Mutations at a binder interface on uL24

The target is the large ribosomal subunit protein uL24, from bacteria.

Target sequence: MALARIKKGDTVQVISGREKGKTGKILAIITKKERALVEHLNMIKRHTRPQSQTKTGGIIEKEAALPLSVMMPFCSKCKKGVRVSAKILKDHSKTRICAKCGENLDSKK

Starting binder, a 71-residue minibinder: SEEEMDDLAELIVEIYENIGDGEDELLEELRRRFGHIRAVRRLIRRARRARSPFELYRVMMDFIYNYLLAQ

Computed backbone of the complex, before any changes:
């Protein structure tokens, strides 16, 4: 399972595009589309129309999914988005480590 | 299961992306596939009572923060 470079709940940094440099928490990952919702990033306005006689329409502002390719997991030691490596621990579990400083990215409370 | 939670998350995001644009069919799919989960039944009840896209947005985000991220 070396596919999980980015996981739900991770803090990530956007590394390209209009949101470049910003950080945010992964809210949900859409694995099949290789996209994720990131808290407060890539905000769009959506015009909605009434769906029924009892439900109104309006304009809402919400996060639009970003491609996983434009983001990297944030390393608190390096204070930036970093490349990750997978490492197999003694108990056979896999952990993500920062490729720059070696910090365990899965060692959170 | 982890696969079940991934499938749930994917459907939740699909509903979220279609707020105000015909999400009723997706909510029915959510009920059919995940209605055995108490938190999902509560979500569906709250979503069906929403009277505006803002209210539905809040309902969806509350579930993401309090259930999906908590798992």
């Amino acid at each position: 399972m070396a596919l999980a470079r980015i996981k739900k709940g991770d803090t990530v940094q956007v590394i390209s595009g209009r949101e470049k440099g910003k950080t945010g928490k992964i809210l949900a990952i859409i694995t099949k589309k290789e996209r994720a919702l990131v808290e407060h990033l890539n905000m769009i306005k959506r015009h909605t129309r009434p769906q029924s006689q009892t439900k109104t329409g309006g304009i809402i502002e919400k996060e639009a999914a970003l491609p996983l390719s434009v983001m990297m997991p944030f390393c608190s030691k390096c204070k930036k988005g970093v490349r990750v490596s997978a490492k197999i621990l003694k108990d056979h579990s896999k952990t993500r480590i920062c490729a720059k400083c070696g910090e365990n990215l899965d060692s959170k409370k | 299961s982890e696969e079940e939670m991934d499938d749930l998350a994917e459907l939740i995001v699909e509903i979220y992306e279609n707020i105000g644009d015909g999400e009723d069919e997706l909510l029915e799919e959510l009920r059919r596939r995940f209605g055995h989960i108490r938190a999902v039944r509560r979500l569906i009840r709250r979503a069906r009572r929403a009277r505006s896209p803002f209210e539905l947005y809040r309902v969806m985000m509350d579930f993401i923060y309090n259930y999906l991220l908590a798992q």

Every structure and every ranking described here is computed; none has been measured at the bench.

The first step is G20K, in the loop that follows the binder's helix 1. It ranks worse than the reference, which at this point is the starting design. In the reference, the backbone of G20 hydrogen-bonds to the target's Q51. With lysine there, the model is too uncertain to say what K20 touches. A likely reason is size: glycine has no side chain, and lysine brings a long one into a spot that already sits against the target. G20 stays.

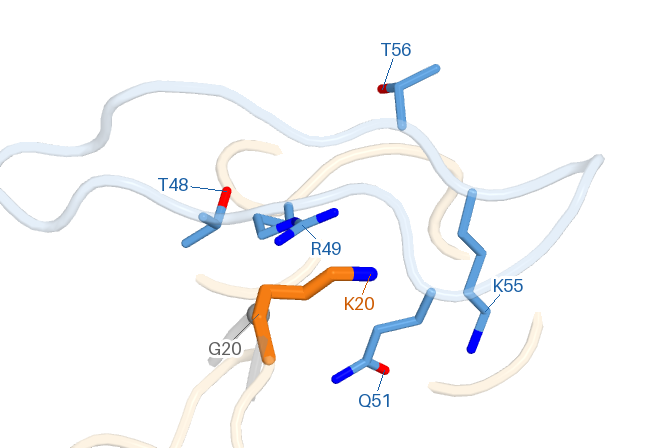
Close-up of G20K, with the old side chain in gray, the new one in orange and the target's T48, R49, Q51, K55 and T56 in blue. The close-ups each come from a single predicted structure, whose polar contacts are dashed; the discussion ignores those that don't recur across predictions.

The next step is P53A, at the beginning of the binder's helix 4. It ranks about level with the reference, so the mutation is predicted to be harmless. P53 lies against the target's T48, G57 and I60; the smaller A53 keeps only the contact with T48. Losing some nonpolar surface would normally be expected to cost something, but here the predicted cost is too small to show. The reference keeps its proline.

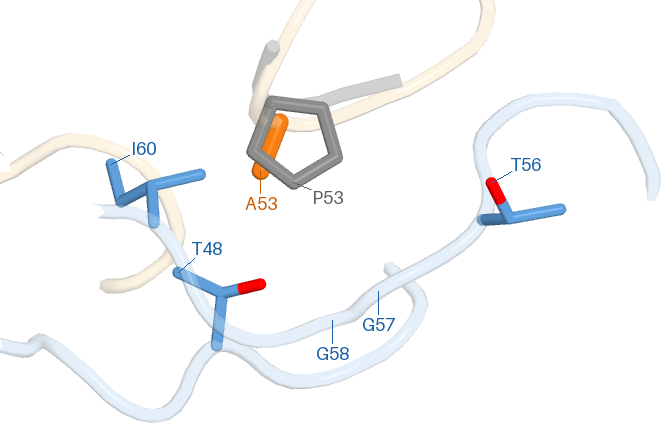
Close-up of P53A, with the target's T48, T56, G57, G58 and I60.

R51K follows, in the loop just before helix 4. Its rank is practically unchanged. R51 holds the target's T56 through backbone hydrogen bonds, including one that joins backbone to backbone, and K51 makes the same ones. That probably explains the tie: the bonds don't depend on the side chain, and the swap also preserves the positive charge. The arginine remains in the reference.

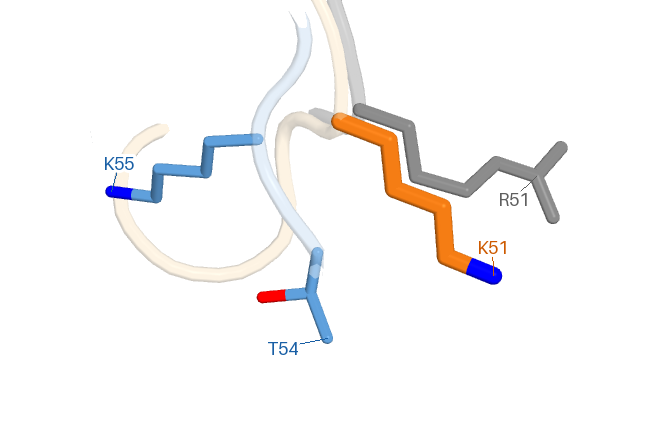
Close-up of R51K, with the target's T54 and K55.

Two mutations now come together: Y16I in helix 1 and L69Q near the end of helix 4. As a pair they neither gain nor lose rank to speak of. Y16 rests on the target's L37, K62 and E63 and also hydrogen-bonds to E63, at both its side chain and its backbone. I16 is left with a hydrogen bond from its own backbone to K62. At the other site, L69 sits against the target's L27, while the side chain of Q69 hydrogen-bonds to the backbone of I26 and L27. The binder's Y57 also picks up a contact with the target's I60. One reading is that the new contacts offset the lost ones, but the pair can't show what either mutation does alone. Neither is carried forward.

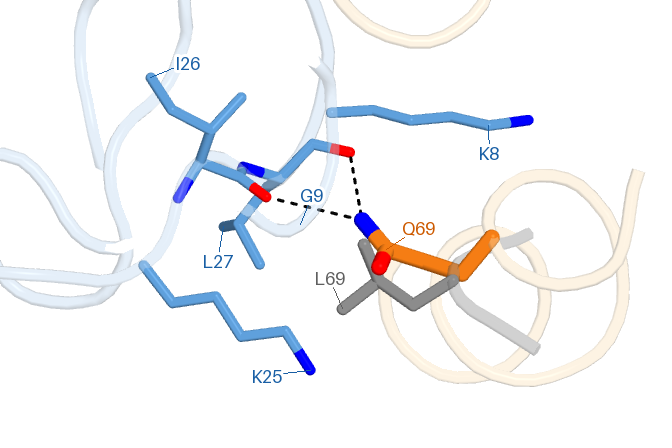
Close-up of L69Q, with the target's K8, G9, K25, I26 and L27.

R48E reverses a charge in the binder's helix 3. It too is predicted to be harmless, ranking about the same as the reference. Opposite charges attract, so a glutamate facing the target's K55 might look like an improvement over an arginine. Yet both R48 and E48 make only slight contact with K55, which is probably why the reversal matters so little. R48 stays in the reference.

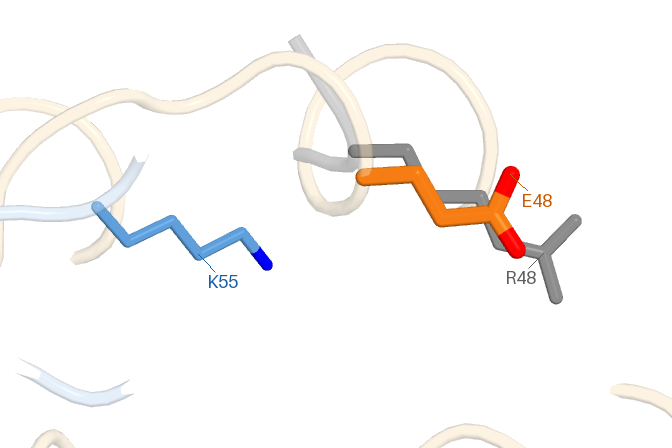
Close-up of R48E, with the target's K55.

The next mutation is F54N, one residue after P53 in helix 4. This one ranks better, and it becomes the new reference. F54 has only a light contact with the target's I60, despite its large aromatic ring. The side chain of N54 instead hydrogen-bonds to the backbone of I59. The inference is that a small polar side chain suits this place because it can pair with the exposed backbone of a target strand, which phenylalanine cannot do. All later steps carry N54.

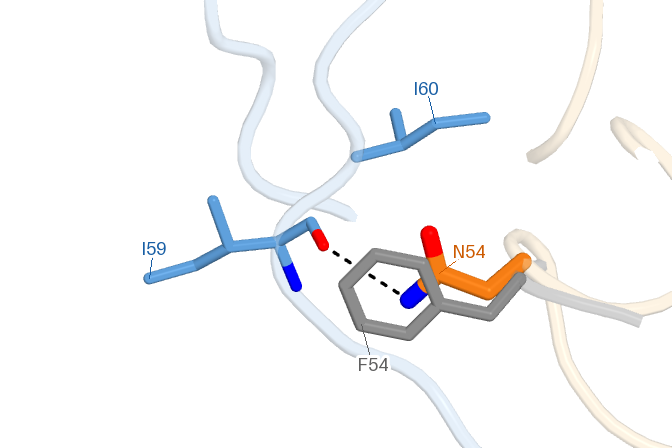
Close-up of F54N, with the target's I59 and I60.

L68F and Q71E are then made together, at the binder's C-terminal end. The pair ranks worse than the reference. L68 hydrogen-bonds through its backbone to the target's K8, and F68 does the same. Q71 has a slight contact with K8, and E71 has no lasting contact with the target at all. A glutamate might be expected to attract a lysine, but the model shows no such pairing. The contacts don't account for the drop, and the pair leaves open which mutation causes it. The reference is unchanged.

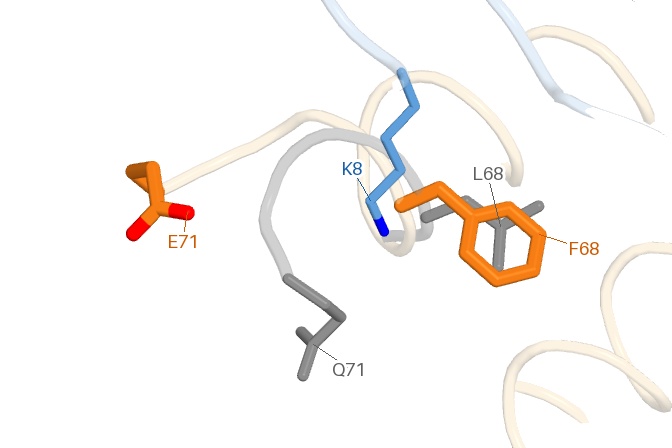
Close-up of L68F and Q71E, with the target's K8.

L68F is now tried alone. It still ranks worse, so this mutation is predicted to be harmful without any help from Q71E. The backbone hydrogen bond to the target's K8 is again kept, so the listed contacts don't explain the loss. Phenylalanine is bulkier than leucine, and a poorer fit with its surroundings is possible, though the contacts don't show one. L68 stays.

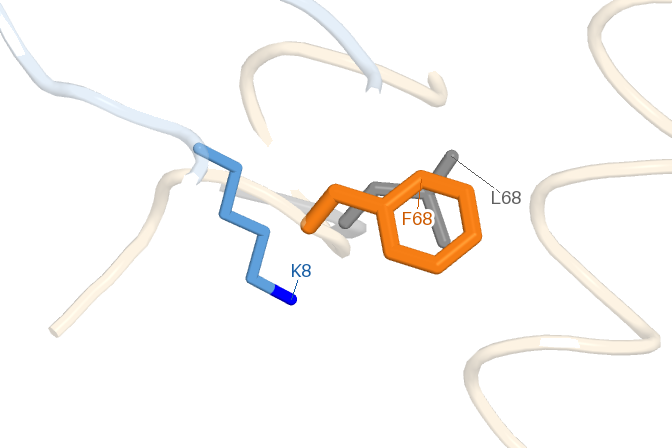
Close-up of L68F, with the target's K8.

Y16I returns, this time by itself and on the reference that carries N54. Again the ranking barely moves. Y16 has its contacts with the target's L37, K62 and E63 and its hydrogen bonds to E63; I16 keeps only the contact with K62. Elsewhere, the binder's E10 gains a contact with the target's I30. The lost hydrogen bonds would seem important, but the prediction doesn't penalize their absence, and the gain at E10 may be part of the reason. Tyrosine remains in the reference.

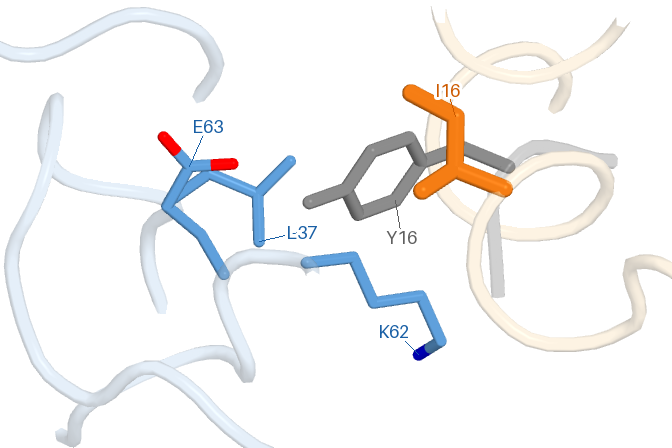
Close-up of Y16I, with the target's L37, K62 and E63.

The next step pairs D21N, in the loop after helix 1, with E23K, at the start of helix 2. Together they rank worse. D21 forms a salt bridge with the target's R46, and N21 retains only a faint contact with it. E23 hydrogen-bonds to Q51, and K23 finds no stable partner on the target. The likely reason is charge: asparagine is neutral and can't form the salt bridge, and a lysine adds positive charge to a region near a target arginine. How the loss divides between the two positions is unknown. Both acidic residues are retained.

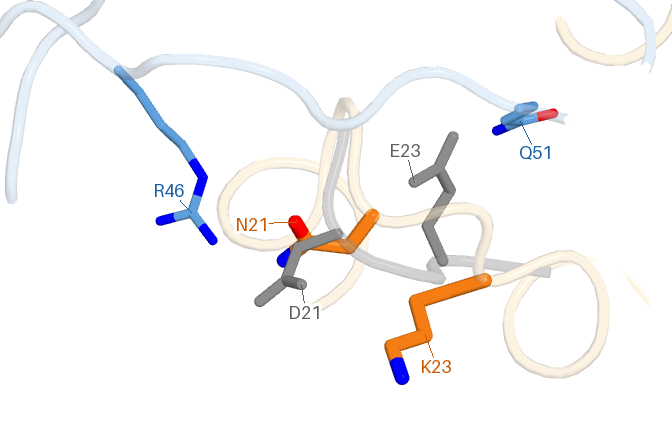
Close-up of D21N and E23K, with the target's R46 and Q51.

E10K in helix 1 comes next, together with M61I in helix 4. This pair ranks far worse than the reference. E10 lies along the target's K32 and forms a salt bridge with it, while M61 only grazes L27. With both mutations in place, neither new residue can be placed with any certainty. Putting a lysine where a glutamate had paired with a lysine replaces attraction with repulsion, which plausibly contributes, but the pair alone can't separate that from the effect of M61I. Neither mutation is kept.

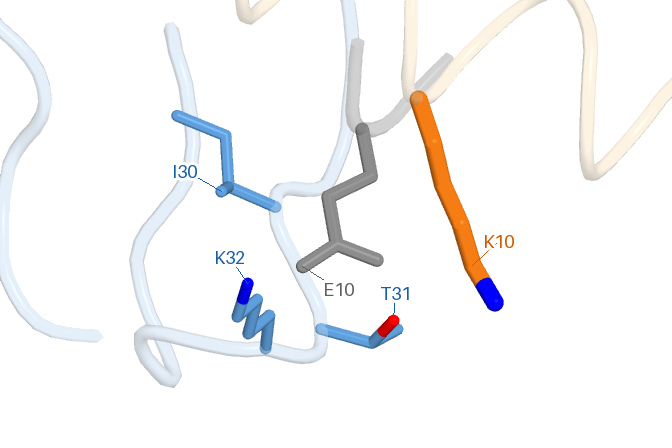
Close-up of E10K, with the target's I30, T31 and K32.

G20D brings the loop glycine back, now with a small acidic replacement. It ranks worse. G20 lightly touches the target's T48 and Q51, and D20 actually does more there, resting on T48 and hydrogen-bonding to Q51. The losses are elsewhere: the binder's D21 gives up its salt bridge with R46, R51 its backbone hydrogen bond to T56, and P53 its contact with G57. Lysine and aspartate carry opposite charges and both rank worse here, so charge is unlikely to be the whole story; a likelier common cause is having a side chain at all where glycine has none. G20 stays again.

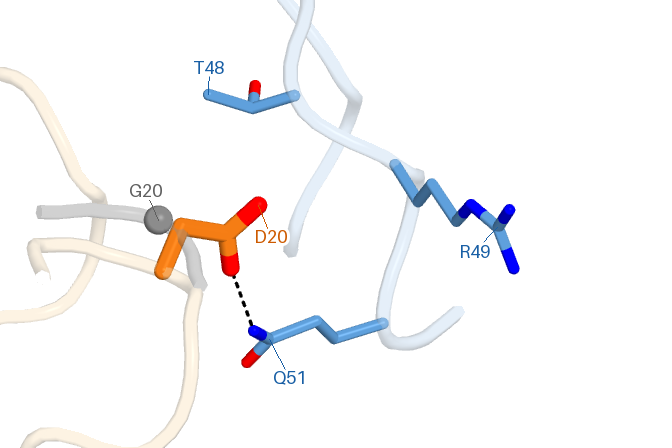
Close-up of G20D, with the target's T48, R49 and Q51.

Y65F, in helix 4, removes a single hydroxyl group. That is predicted to be harmful: the design ranks worse. Y65 rests on the target's L27 and E39 and hydrogen-bonds to E39. F65 keeps the contact with L27 and loses everything with E39. Because the two side chains are otherwise alike, the loss most likely comes from the missing hydroxyl, whose partner is a charged glutamate. The tyrosine stays.

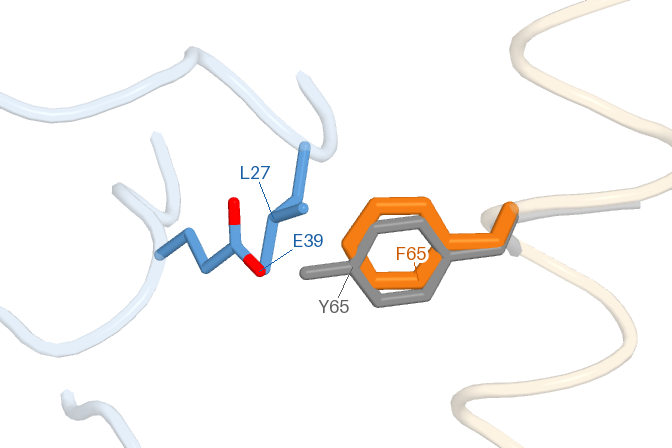
Close-up of Y65F, with the target's L27 and E39.

I19V, in the loop after helix 1, is next combined with L68F. The result ranks far worse. I19 sits against the target's I60, and L68 has its backbone hydrogen bond to K8; in the new model, neither V19 nor F68 can be placed reliably. L68F had already ranked worse alone, so it probably contributes here. Valine is slightly smaller than isoleucine and may fill the space by I60 less well, but I19V has no test of its own. The reference keeps both original residues.

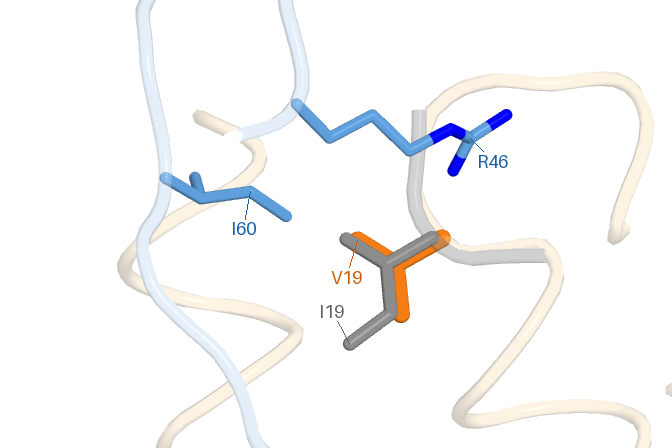
Close-up of I19V, with the target's R46 and I60.

A9V, in helix 1, comes with H36R, in the loop between helices 2 and 3. The pair ranks far better than the reference and replaces it, so V9 and R36 are both carried forward. A9 has no lasting contact with the target, and V9 gains just a light touch on A28 and I29. Neither H36 nor R36 makes a steady contact with it. Valine's extra nonpolar surface may help a little beside those two target residues, but contacts this slight don't explain so large a gain, and nothing here shows how the credit should be shared.

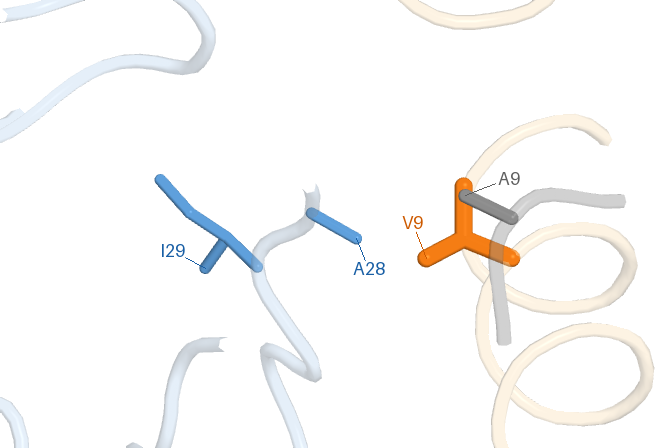
Close-up of A9V, with the target's A28 and I29.

M61I is now tried without E10K, on the reference with V9 and R36. It ranks worse, so the change is predicted to be harmful even alone. M61 and I61 both have only a slight contact with the target's L27, so the contacts don't explain the difference. Both side chains are nonpolar; the methionine is longer and more flexible, which may suit this spot better. M61 stays.

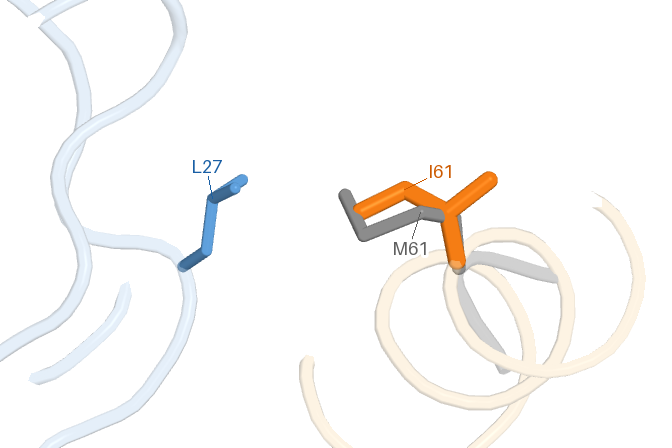
Close-up of M61I, with the target's L27.

Y16H gives position 16 in helix 1 a different replacement. It ranks better and becomes the new reference. Y16 touches the target's L37, K62 and E63 and hydrogen-bonds to E63 at both side chain and backbone. H16 keeps L37 and E63 and one hydrogen bond to E63, but lets go of K62. Nearby, the binder's E10 trades its salt bridge with K32 for one with K33. E17 gives up its backbone hydrogen bond to R46, and now lies against A64 while its side chain hydrogen-bonds to the backbone of A65. I19 loses its contact with I60. Histidine's own contacts are fewer than tyrosine's, so they don't explain the gain by themselves. Histidine can carry a positive charge, which would suit E63, and the rearranged neighbors may also help.

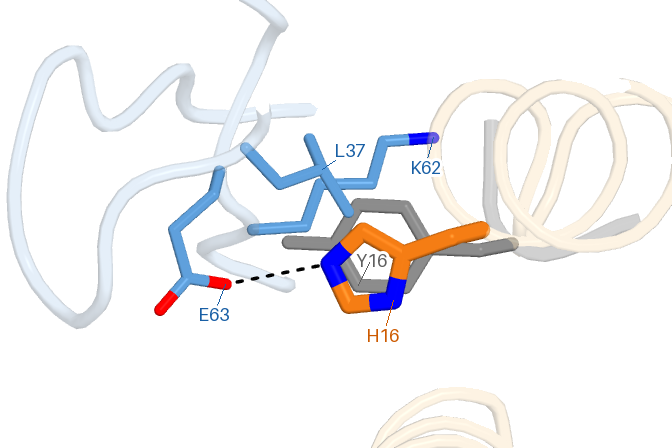
Close-up of Y16H, with the target's L37, K62 and E63.

This last reference is the best design of the series. It carries A9V, Y16H, H36R and F54N, and ranks far better than the starting design.

Final binder: SEEEMDDLVELIVEIHENIGDGEDELLEELRRRFGRIRAVRRLIRRARRARSPNELYRVMMDFIYNYLLAQ

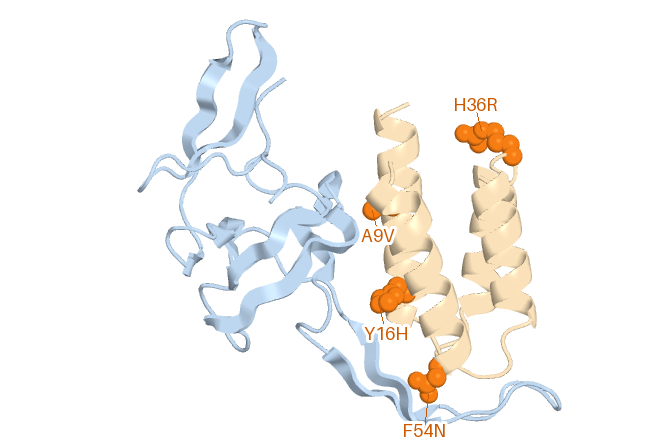
The whole final complex, with the target in pale blue, the binder in pale orange and the side chains that differ from the start as orange spheres.

Taken together, the predictions favor a binder that meets three kinds of surface on this target. Around the target's L27, they favor nonpolar side chains from helix 4: M61, I64, Y65 and L69 all gather there. Leucine at 68 and methionine at 61 are best left alone, since phenylalanine and isoleucine, respectively, rank worse there even as single changes. Position 65 needs an aromatic ring that also has a hydroxyl, to reach both L27 and E39. On the other side, V13 covers I30 and L37.

The second surface is positively charged, and it calls for acidic side chains. In the final model D7 pairs with the target's K32, E10 with K33, and D21 with R46 and K62. Removing the acids at 21 and 23 together is predicted to hurt, as is reversing the charge at 10 alongside M61I, though neither pair isolates one position's share.

The third surface is polar. N54 shows the value of a small side chain that can hydrogen-bond to the target's backbone at I59, and position 16 does best with histidine, near E63, although isoleucine is tolerated there. The loop glycine at 20 should stay bare, as both a basic and an acidic replacement rank worse. R51K, P53A and R48E change little, so those positions appear to leave some freedom. The large gain that comes with A9V and H36R is a reminder that contacts don't explain everything: the pair is worth keeping, but which mutation matters more remains open.